Interviewer: The target is the bacterial transcriptional regulator MraZ: MEDNAFTGAYSYNLDEKGRLMLPARLRVALSDTRLVLTCAIESCLWVFPRAQWDRFSSQISARASLFHAPSRAVLRRLIAPAQEVELDRAWRLFIPPSLREYAALEKDCLILGLSHCLEIWDRARYRAYLAESEADFRAGTETLQDLCL

The starting antibody, numbered sequentially along each chain, is: VH: EVQLQESGPSLVKPSQTLSLTCSVTGDSITIGLYSWIRKFPGNKLEYMGYIDYSGETGYHPSLKSRISITRDTSKNQYYLQLNSVTTEDTATYYCASLRQGVWGAGTTVTVSS VL: DIVLTQSPATLSVTPGDSVSLSCRASQSVDFELHWYQQKSHESPRLLIKYISNLASGIPSRFSGSGSGTDFTLSINSVETEDFGMYFCQQESEETDTFGGGTKLEIK

Structure prediction before any mutation:
Amino acid sequence: MEDNAFTGAYSYNLDEKGRLMLPARLRVALSDTRLVLTCAIESCLWVFPRAQWDRFSSQISARASLFHAPSRAVLRRLIAPAQEVELDRAWRLFIPPSLREYAALEKDCLILGLSHCLEIWDRARYRAYLAESEADFRAGTETLQDLCL
Amino acid sequence: EVQLQESGPSLVKPSQTLSLTCSVTGDSITIGLYSWIRKFPGNKLEYMGYIDYSGETGYHPSLKSRISITRDTSKNQYYLQLNSVTTEDTATYYCASLRQGVWGAGTTVTVSS
Amino acid sequence: DIVLTQSPATLSVTPGDSVSLSCRASQSVDFELHWYQQKSHESPRLLIKYISNLASGIPSRFSGSGSGTDFTLSINSVETEDFGMYFCQQESEETDTFGGGTKLEIK
């Protein structure tokens, strides 16, 4: 873990210019103000520090074949929409219009720290996701059966 | 590999306008925040201002009335314009992406009759 | 504006010594305090960002600390390549400012 483990859930409003304030707690965890935003697997956005993006995108590229339709779908969803953005002097993150549209972001947004990256959700969509993803949660916890607290 | 290079005149007469260009390679100026800094004789550094990804600018208050920072995204260049210069503007001028820690080599500008 | 005062103005040391350079702000600085090195006829080089984060490619003998108005750059076991000028810089919404510098020189 070169940079930081991102944690927490933070509520912020998207301003009329498509910018979202980065929480003060996450500023300490950042080693770089240059971030990469892309579409996540769910209808939300992933946000990576540049170093984490390089590792993530390199692994995807190494495993993807342009001659394999599922690989192309992954490249088109996760790599092709990626856009690099630097935080402005007020620590606001500009979210490009295409990515706002993908995640259907409205005014009330949620920023989640997920260890190696951040997620940006529309708040209402995240609530719906939690309600609809109980089975995924239970399946995921099965791989953690030997976790010792 | 981000590189920045300043260009412009080395001598400017008092009351004229100083115009400098920063050429950026290895990065797009539409993504980053780019600045102008100058170093006076005597090794004092002064932050002059910035231009961000959206083209919005901010300037040092002492320079606000006579400074302008602009860009040309098709050339990947940004510019400094400093009006009504005096001999007190004699300095080495740097363009920089401060958050990336990348500076140009600097260009010395002398303001003299 | 926030005035950054660096001390001492000059620090003479022998290679192998450990040193601390001071930067004091006229007002509290939140998180955005950075350190640069500048050798003769070179551009400034970023050493430490955000008080304590080592910049890429910078040796681990450099470290930063501090909070509020008092900040320190430490060099553990100075090497001959470390001699030169050191500047602190603060980042604020209206303007950045730089300290007056500390010259690190061989004794």

Designer: All structures and outcomes here come from comparing computed models, not from measurements.

Interviewer: The first round makes heavy-chain Tyr50→Arg and Asp52→Ile with light-chain Glu91→Asp. The tyrosine packs against target Arg89, while the aspartate and glutamate graze target Asp88 and Arg89 respectively. How would this change the interaction?

Designer: It would weaken it greatly, with no reliable pose predicted. An arginine beside target Arg89 may be repelled, but that change isn't isolated.

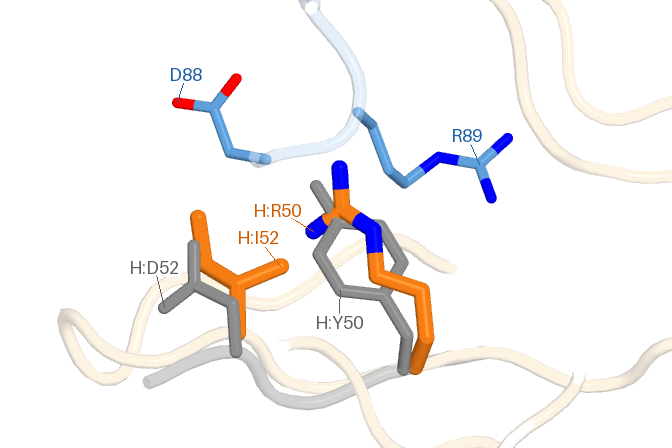
Heavy-chain Tyr50→Arg and Asp52→Ile are overlaid on the earlier pose, with old side chains gray, new ones orange, and target Asp88 and Arg89 blue. The close-ups each come from a single predicted structure, whose polar contacts are dashed; some don't hold up in repeat predictions, and the text doesn't count them.

Interviewer: Next come heavy-chain Gly32→Gln and Glu56→Trp. The glycine brushes target Arg34 and Glu86, and the glutamate forms a salt bridge with target Lys17. How would binding shift?

Designer: It would likely weaken sharply, and no convincing complex emerges. Tryptophan cannot replace the charge pair, and glutamine may not fit where glycine does.

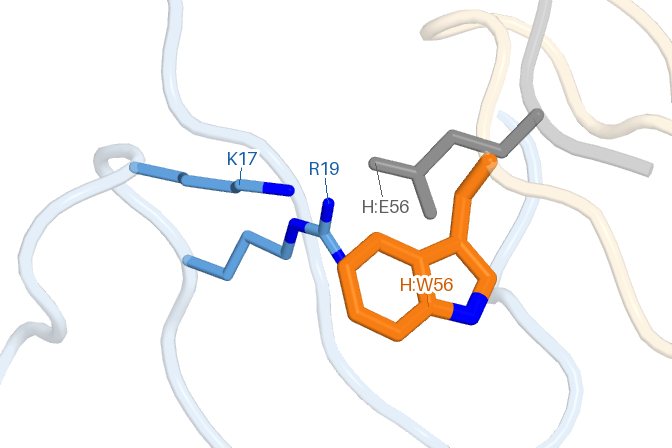
Heavy-chain Glu56→Trp is shown with target Lys17 and Arg19.

Interviewer: Heavy-chain Leu33 rests against target Arg89, and its backbone hydrogen-bonds to target Glu86. How would you describe the impact of Leu33→Glu?

Designer: Positive, most likely, and this becomes the running best. The glutamate keeps the backbone bond and adds a salt bridge to target Arg89, which also gains a hydrogen bond from heavy-chain Tyr47. Answering the arginine's charge seems better than merely lying against it.

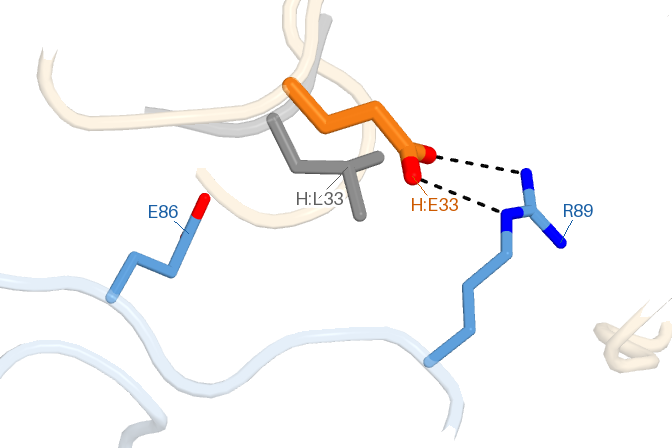
Heavy-chain Leu33→Glu is shown with target Glu86 and Arg89.

Interviewer: Take heavy-chain Tyr53→Leu with light-chain Phe31→Met and Lys49→Arg. The rings contact target Phe94 and Trp91 respectively, and the lysine hydrogen-bonds to the backbone of target Ser31. Is this likely to hurt?

Designer: Yes, it likely hurts badly, leaving the pose uncertain. Giving up aromatic packing on both chains could be responsible, though the lysine change may contribute.

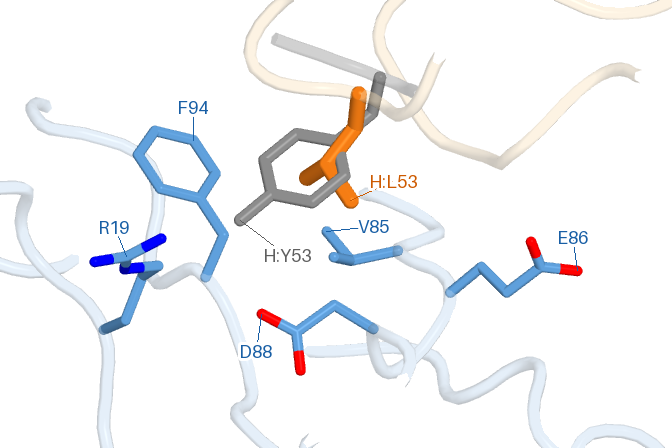
Heavy-chain Tyr53→Leu is shown with target Arg19, Val85, Glu86, Asp88 and Phe94.

Interviewer: Now heavy-chain Arg99→Lys joins light-chain Glu32→Val and Ser92→Asn. The arginine lies against target Glu86 and hydrogen-bonds to the backbone of target Leu87 and Asp88. The glutamate hydrogen-bonds to target Trp91, and the serine's backbone to target Arg89. What would happen to the interaction?

Designer: It is predicted to strengthen, so all three are carried forward. The lysine keeps only the Glu86 contact, the valine hardly reaches Trp91, and the asparagine preserves the backbone bond. Light-chain Phe31 gains packing with target Val28, and light-chain Glu91 with target Arg89. With hydrogen bonds lost, the contacts don't readily explain the improvement.

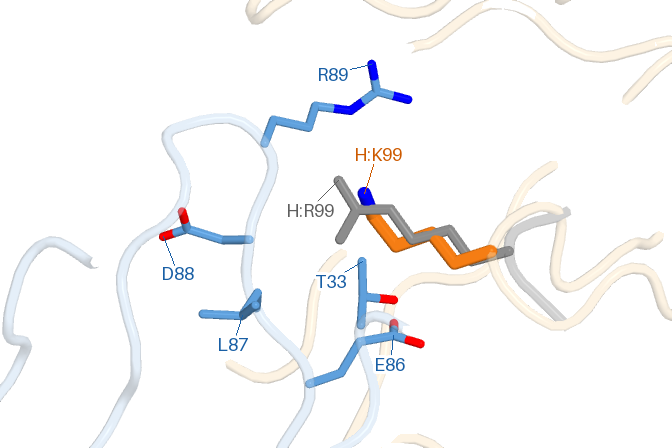
Heavy-chain Arg99→Lys is shown with target Thr33, Glu86, Leu87, Asp88 and Arg89.

Interviewer: Heavy-chain Tyr50 sits against target Arg89, heavy-chain Lys99 against target Glu86, and heavy-chain Gln100 skims target Arg34 and Glu86. How would binding shift with Tyr50→Gln, Lys99→Arg and Gln100→Asp?

Designer: It would probably fall steeply, with no dependable pose. Earlier designs accommodate the arginine, so I suspect the lost ring or the new acid near target Glu86.

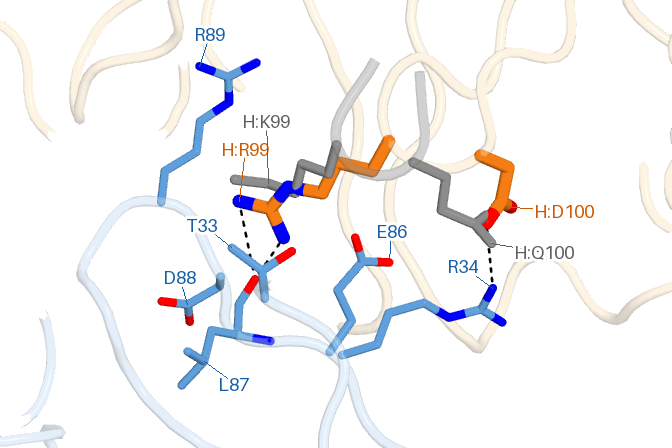
Heavy-chain Lys99→Arg and Gln100→Asp are shown with target Thr33, Arg34, Glu86, Leu87, Asp88 and Arg89.

Interviewer: Consider heavy-chain Ile31→Phe and Glu33→Asp with light-chain Tyr50→Phe. The isoleucine nestles against target Arg34, Glu84 and Val85, the glutamate bonds with target Glu86 and Arg89, and the tyrosine grazes target Ser31 and Thr33. What is the impact?

Designer: Strongly negative, most likely, and the antibody cannot be placed with confidence. Phenylalanine may be too bulky for the isoleucine's spot, or aspartate too short to reach target Arg89.

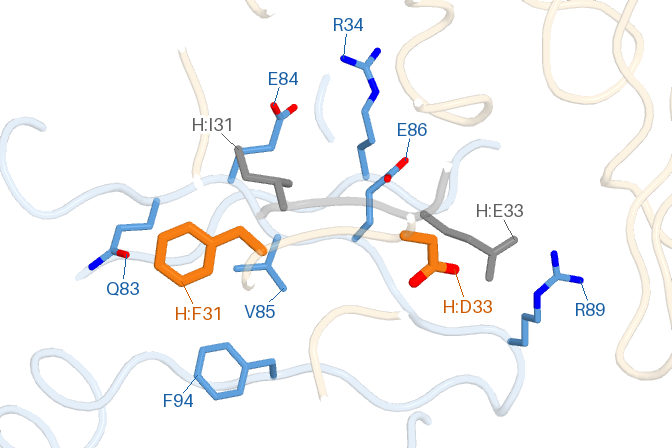
Heavy-chain Ile31→Phe and Glu33→Asp are shown with target Arg34, Gln83, Glu84, Val85, Glu86, Arg89 and Phe94.

Interviewer: Heavy-chain Tyr50 flanks target Arg89, and light-chain Asp96 forms a salt bridge with it. Are Tyr50→Arg and Asp96→Gly likely to hurt?

Designer: Yes, the predicted damage is large. The new arginine brings positive charge against target Arg89, while glycine gives up the salt bridge. Light-chain Phe31 also leaves target Val28. New hydrogen bonds from heavy-chain Lys99 and light-chain Thr95 apparently cannot offset the poorer charge match.

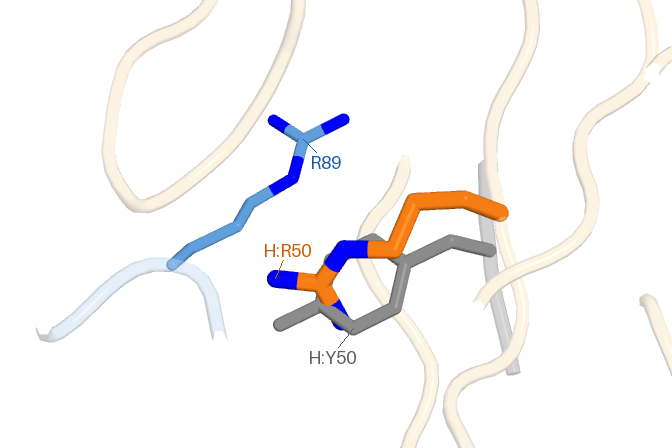
Heavy-chain Tyr50→Arg is shown with target Arg89.

Interviewer: Heavy-chain Ser54 has no lasting target contact, and light-chain Glu91 leans on target Arg89. How would Ser54→Asp and Glu91→Ser change the interaction?

Designer: They would strengthen it in the model, giving a new running best. The serine hydrogen-bonds to target Arg89, while the aspartate finds no steady partner. Heavy-chain Lys99 gains a bond to target Leu87's backbone, and heavy-chain Glu33 loses its packing on Arg89 but keeps the salt bridge. A well-placed hydroxyl may serve better than another acid, though neither change appears alone.

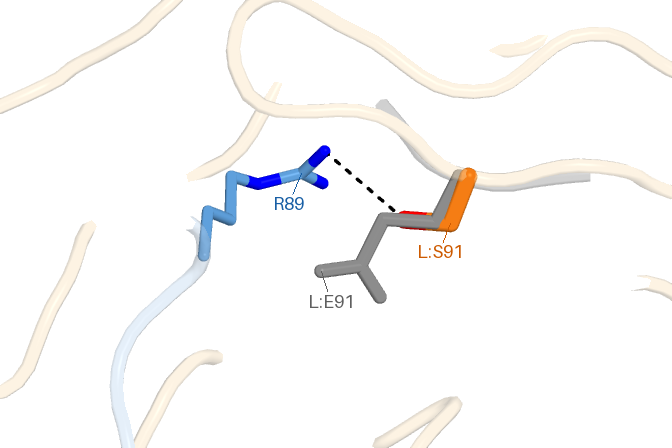
Light-chain Glu91→Ser is shown with target Arg89.

Interviewer: This round combines heavy-chain Gly32→Asn and Lys99→Asn with light-chain Lys49→Leu. The glycine brushes target Arg34 and Glu86. The heavy-chain lysine contacts target Glu86 and Leu87's backbone, and the light-chain one bonds to target Ser31's backbone. How would binding shift?

Designer: It would likely weaken greatly, with no trustworthy pose. Asparagine lacks lysine's reach and charge, and leucine's side chain cannot hydrogen-bond, so either loss could matter, as could filling the glycine's space.

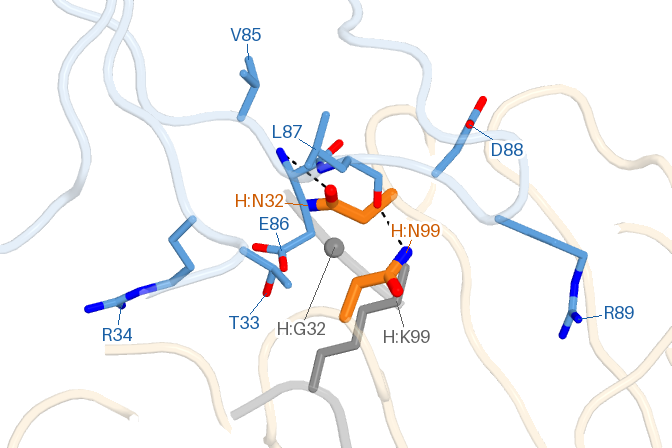
Heavy-chain Lys99→Asn and Gly32→Asn are shown with target Thr33, Arg34, Val85, Glu86, Leu87, Asp88 and Arg89.

Interviewer: What about heavy-chain Gly32→Tyr and Asp52→Glu with light-chain Glu94→Gly? The originals only skim the target, at Arg34 and Glu86, at Asp88, and at Arg89 respectively.

Designer: Very negative, most likely, and the pose is again uncertain. Tyrosine may crowd the interface, and a longer acid could approach target Asp88. Light contact need not mean spare room.

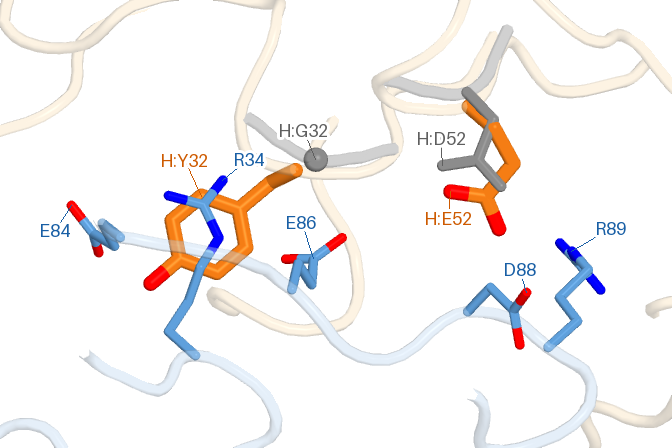
Heavy-chain Asp52→Glu and Gly32→Tyr are overlaid on the earlier pose with target Arg34, Glu84, Glu86, Asp88 and Arg89.

Interviewer: Heavy-chain Asp27 forms a salt bridge with target Arg34 but also lies near target Glu84, a like charge. Is Asp27→Thr likely to hurt?

Designer: Yes, it likely does. Threonine scarcely reaches target Arg34, suggesting that the salt bridge is worth more than the nearby repulsion costs.

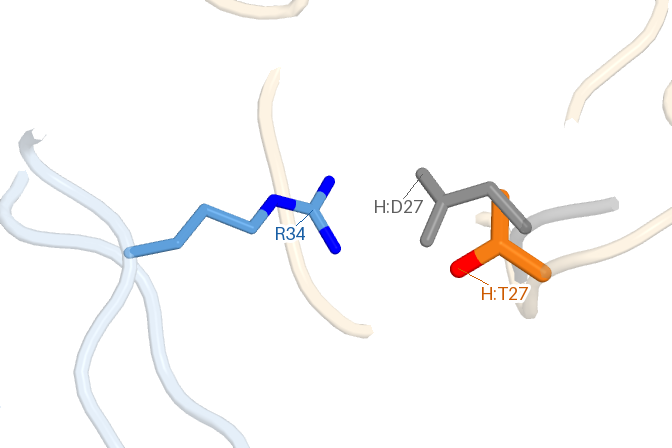
Heavy-chain Asp27→Thr is shown with target Arg34.

Interviewer: Next are heavy-chain Ile31→Thr and Gln100→Arg with light-chain Asn92→Ser. The isoleucine covers target Arg34, Glu84 and Val85, the glutamine meets target Arg34, and the asparagine's backbone bonds to target Arg89. How would the interaction change?

Designer: It is expected to weaken greatly. The arginine pairs with target Glu86 and the serine keeps the backbone bond, but threonine loses the isoleucine's packing. Heavy-chain Asp27 and light-chain Lys49 lose their bonds, and heavy-chain Tyr53 and Asp52 move in on target Asp88, the former hydrogen-bonding and the latter bringing like charge. The new salt bridge seems poor compensation.

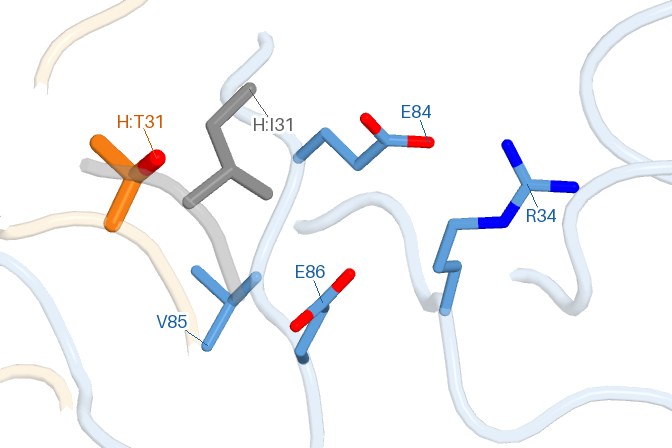
Heavy-chain Ile31→Thr is shown with target Arg34, Glu84, Val85 and Glu86.

Interviewer: Heavy-chain Asp52 grazes target Asp88, light-chain Phe31 packs against target Arg27 and Trp91, and light-chain Asn92's backbone bonds to target Arg89. How would binding shift with Asp52→Leu, Phe31→Tyr and Asn92→Gly?

Designer: It would probably drop sharply. Leucine still only grazes Asp88 and glycine keeps the backbone bond, but the new tyrosine shifts to target Val28. Light-chain Ser91 loses its bond to target Arg89, while heavy-chain Tyr53 gains one to target Asp88. The displaced ring and lost bond are plausible causes.

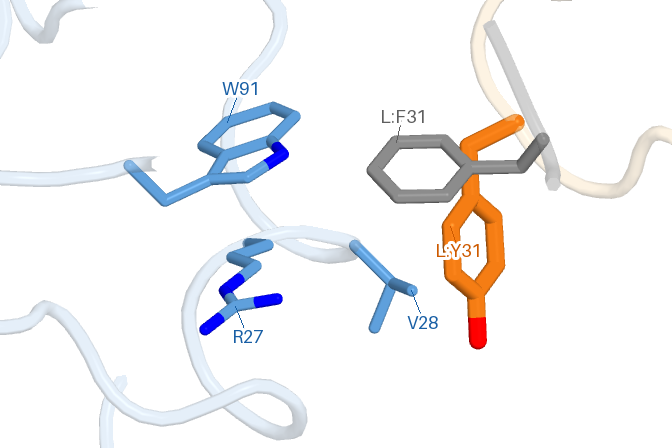
Light-chain Phe31→Tyr is shown with target Arg27, Val28 and Trp91.

Interviewer: Take heavy-chain Gly32→Ala, Tyr53→Arg and Lys99→Met. The glycine borders target Arg34 and Glu86, the tyrosine lies on target Phe94, and the lysine engages target Glu86 and Leu87. What is the impact?

Designer: Severely negative, most likely, with no credible pose. Methionine cannot supply lysine's charge or hydrogen bond, arginine may suit Phe94 poorly, and even alanine might crowd its site.

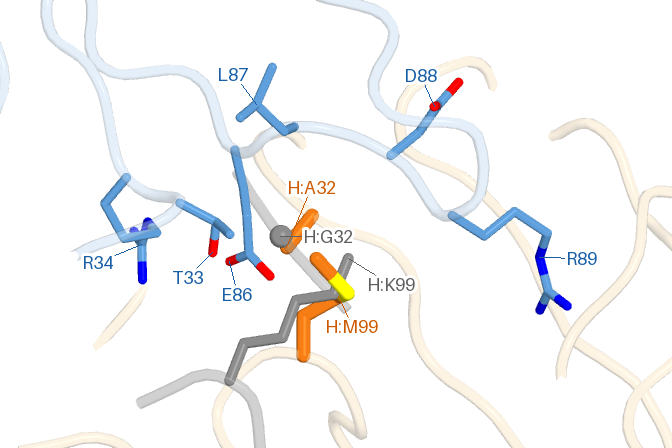
Heavy-chain Lys99→Met and Gly32→Ala are shown with target Thr33, Arg34, Glu86, Leu87, Asp88 and Arg89.

Interviewer: Light-chain Thr95 makes only glancing contact with target Arg89. Is Thr95→Ile likely to hurt?

Designer: Yes, it likely hurts. Isoleucine's contact is just as faint, but light-chain Ser91 and Asn92 lose their bonds to target Arg89, and light-chain Glu93 leaves target Ala90. Light-chain Glu94 gains a backbone bond to Arg89. Threonine probably helps hold this loop in shape.

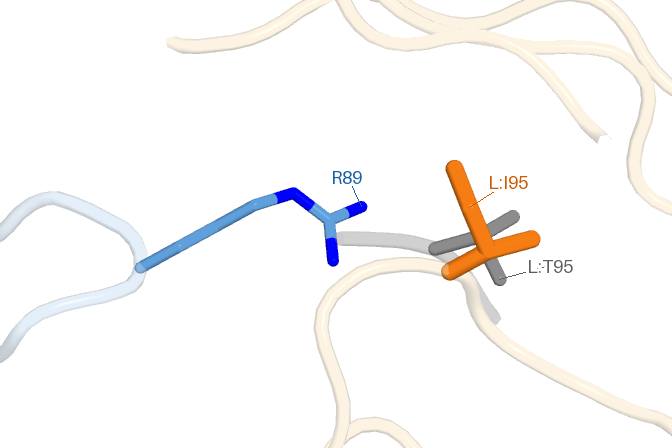
Light-chain Thr95→Ile is shown with target Arg89.

Interviewer: Heavy-chain Tyr53 rests on target Phe94. How would Tyr53→Leu alone change the interaction?

Designer: It would weaken it in the model. Leucine still reaches target Phe94, while heavy-chain Ile31 trades packing on target Val85 for a backbone bond with target Glu86. A broad ring probably fits this surface better.

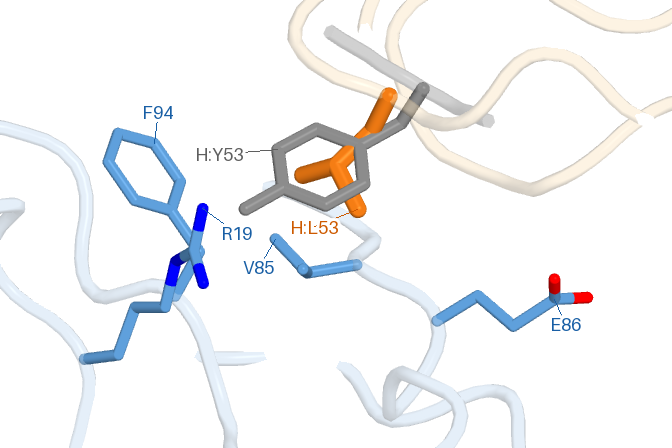
Heavy-chain Tyr53→Leu is shown with target Arg19, Val85, Glu86 and Phe94.

Interviewer: Which design comes out best overall?

Designer: The one with heavy-chain Leu33→Glu, Ser54→Asp and Arg99→Lys, and light-chain Glu32→Val, Glu91→Ser and Ser92→Asn. It is predicted to bind far better than the start, with a confidently modelled interface: VH: EVQLQESGPSLVKPSQTLSLTCSVTGDSITIGEYSWIRKFPGNKLEYMGYIDYDGETGYHPSLKSRISITRDTSKNQYYLQLNSVTTEDTATYYCASLKQGVWGAGTTVTVSS VL: DIVLTQSPATLSVTPGDSVSLSCRASQSVDFVLHWYQQKSHESPRLLIKYISNLASGIPSRFSGSGSGTDFTLSINSVETEDFGMYFCQQSNEETDTFGGGTKLEIK

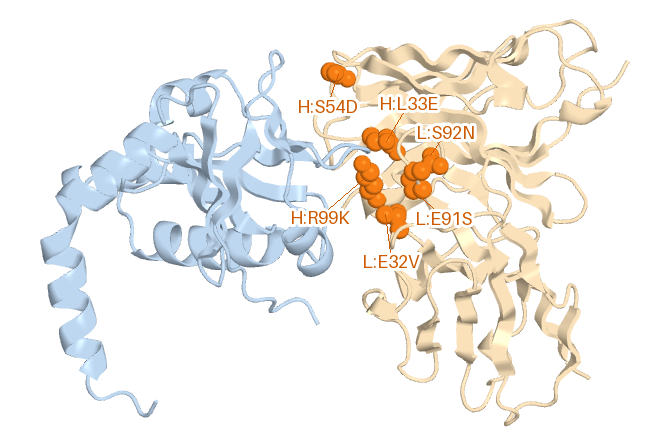
The whole final complex shows the target in pale blue, the binder in pale orange and the changed side chains as orange spheres.

Interviewer: What does this target want from a binder?

Designer: The predictions favor surrounding target Arg89 with acids at heavy-chain 33 and light-chain 96, tyrosines at heavy-chain 47 and 50, and hydrogen bonds from light-chain Ser91 and the backbone of light-chain 92. They also favor an acid at heavy-chain 27 for target Arg34, a ring at heavy-chain 53 for target Phe94, and threonine at light-chain 95.

Evidence from combined changes is less certain. It supports heavy-chain Ile31 against target Arg34, Glu84 and Val85, heavy-chain Glu56 opposite target Lys17, and a long basic side chain at heavy-chain 99 beside target Glu86. It also supports light-chain Phe31 against target Arg27 and Trp91, and light-chain Lys49 at target Ser31's backbone. The models suggest avoiding positive charge beside target Arg89, anything larger than glycine at heavy-chain 32, and new contacts that come at the expense of established ones.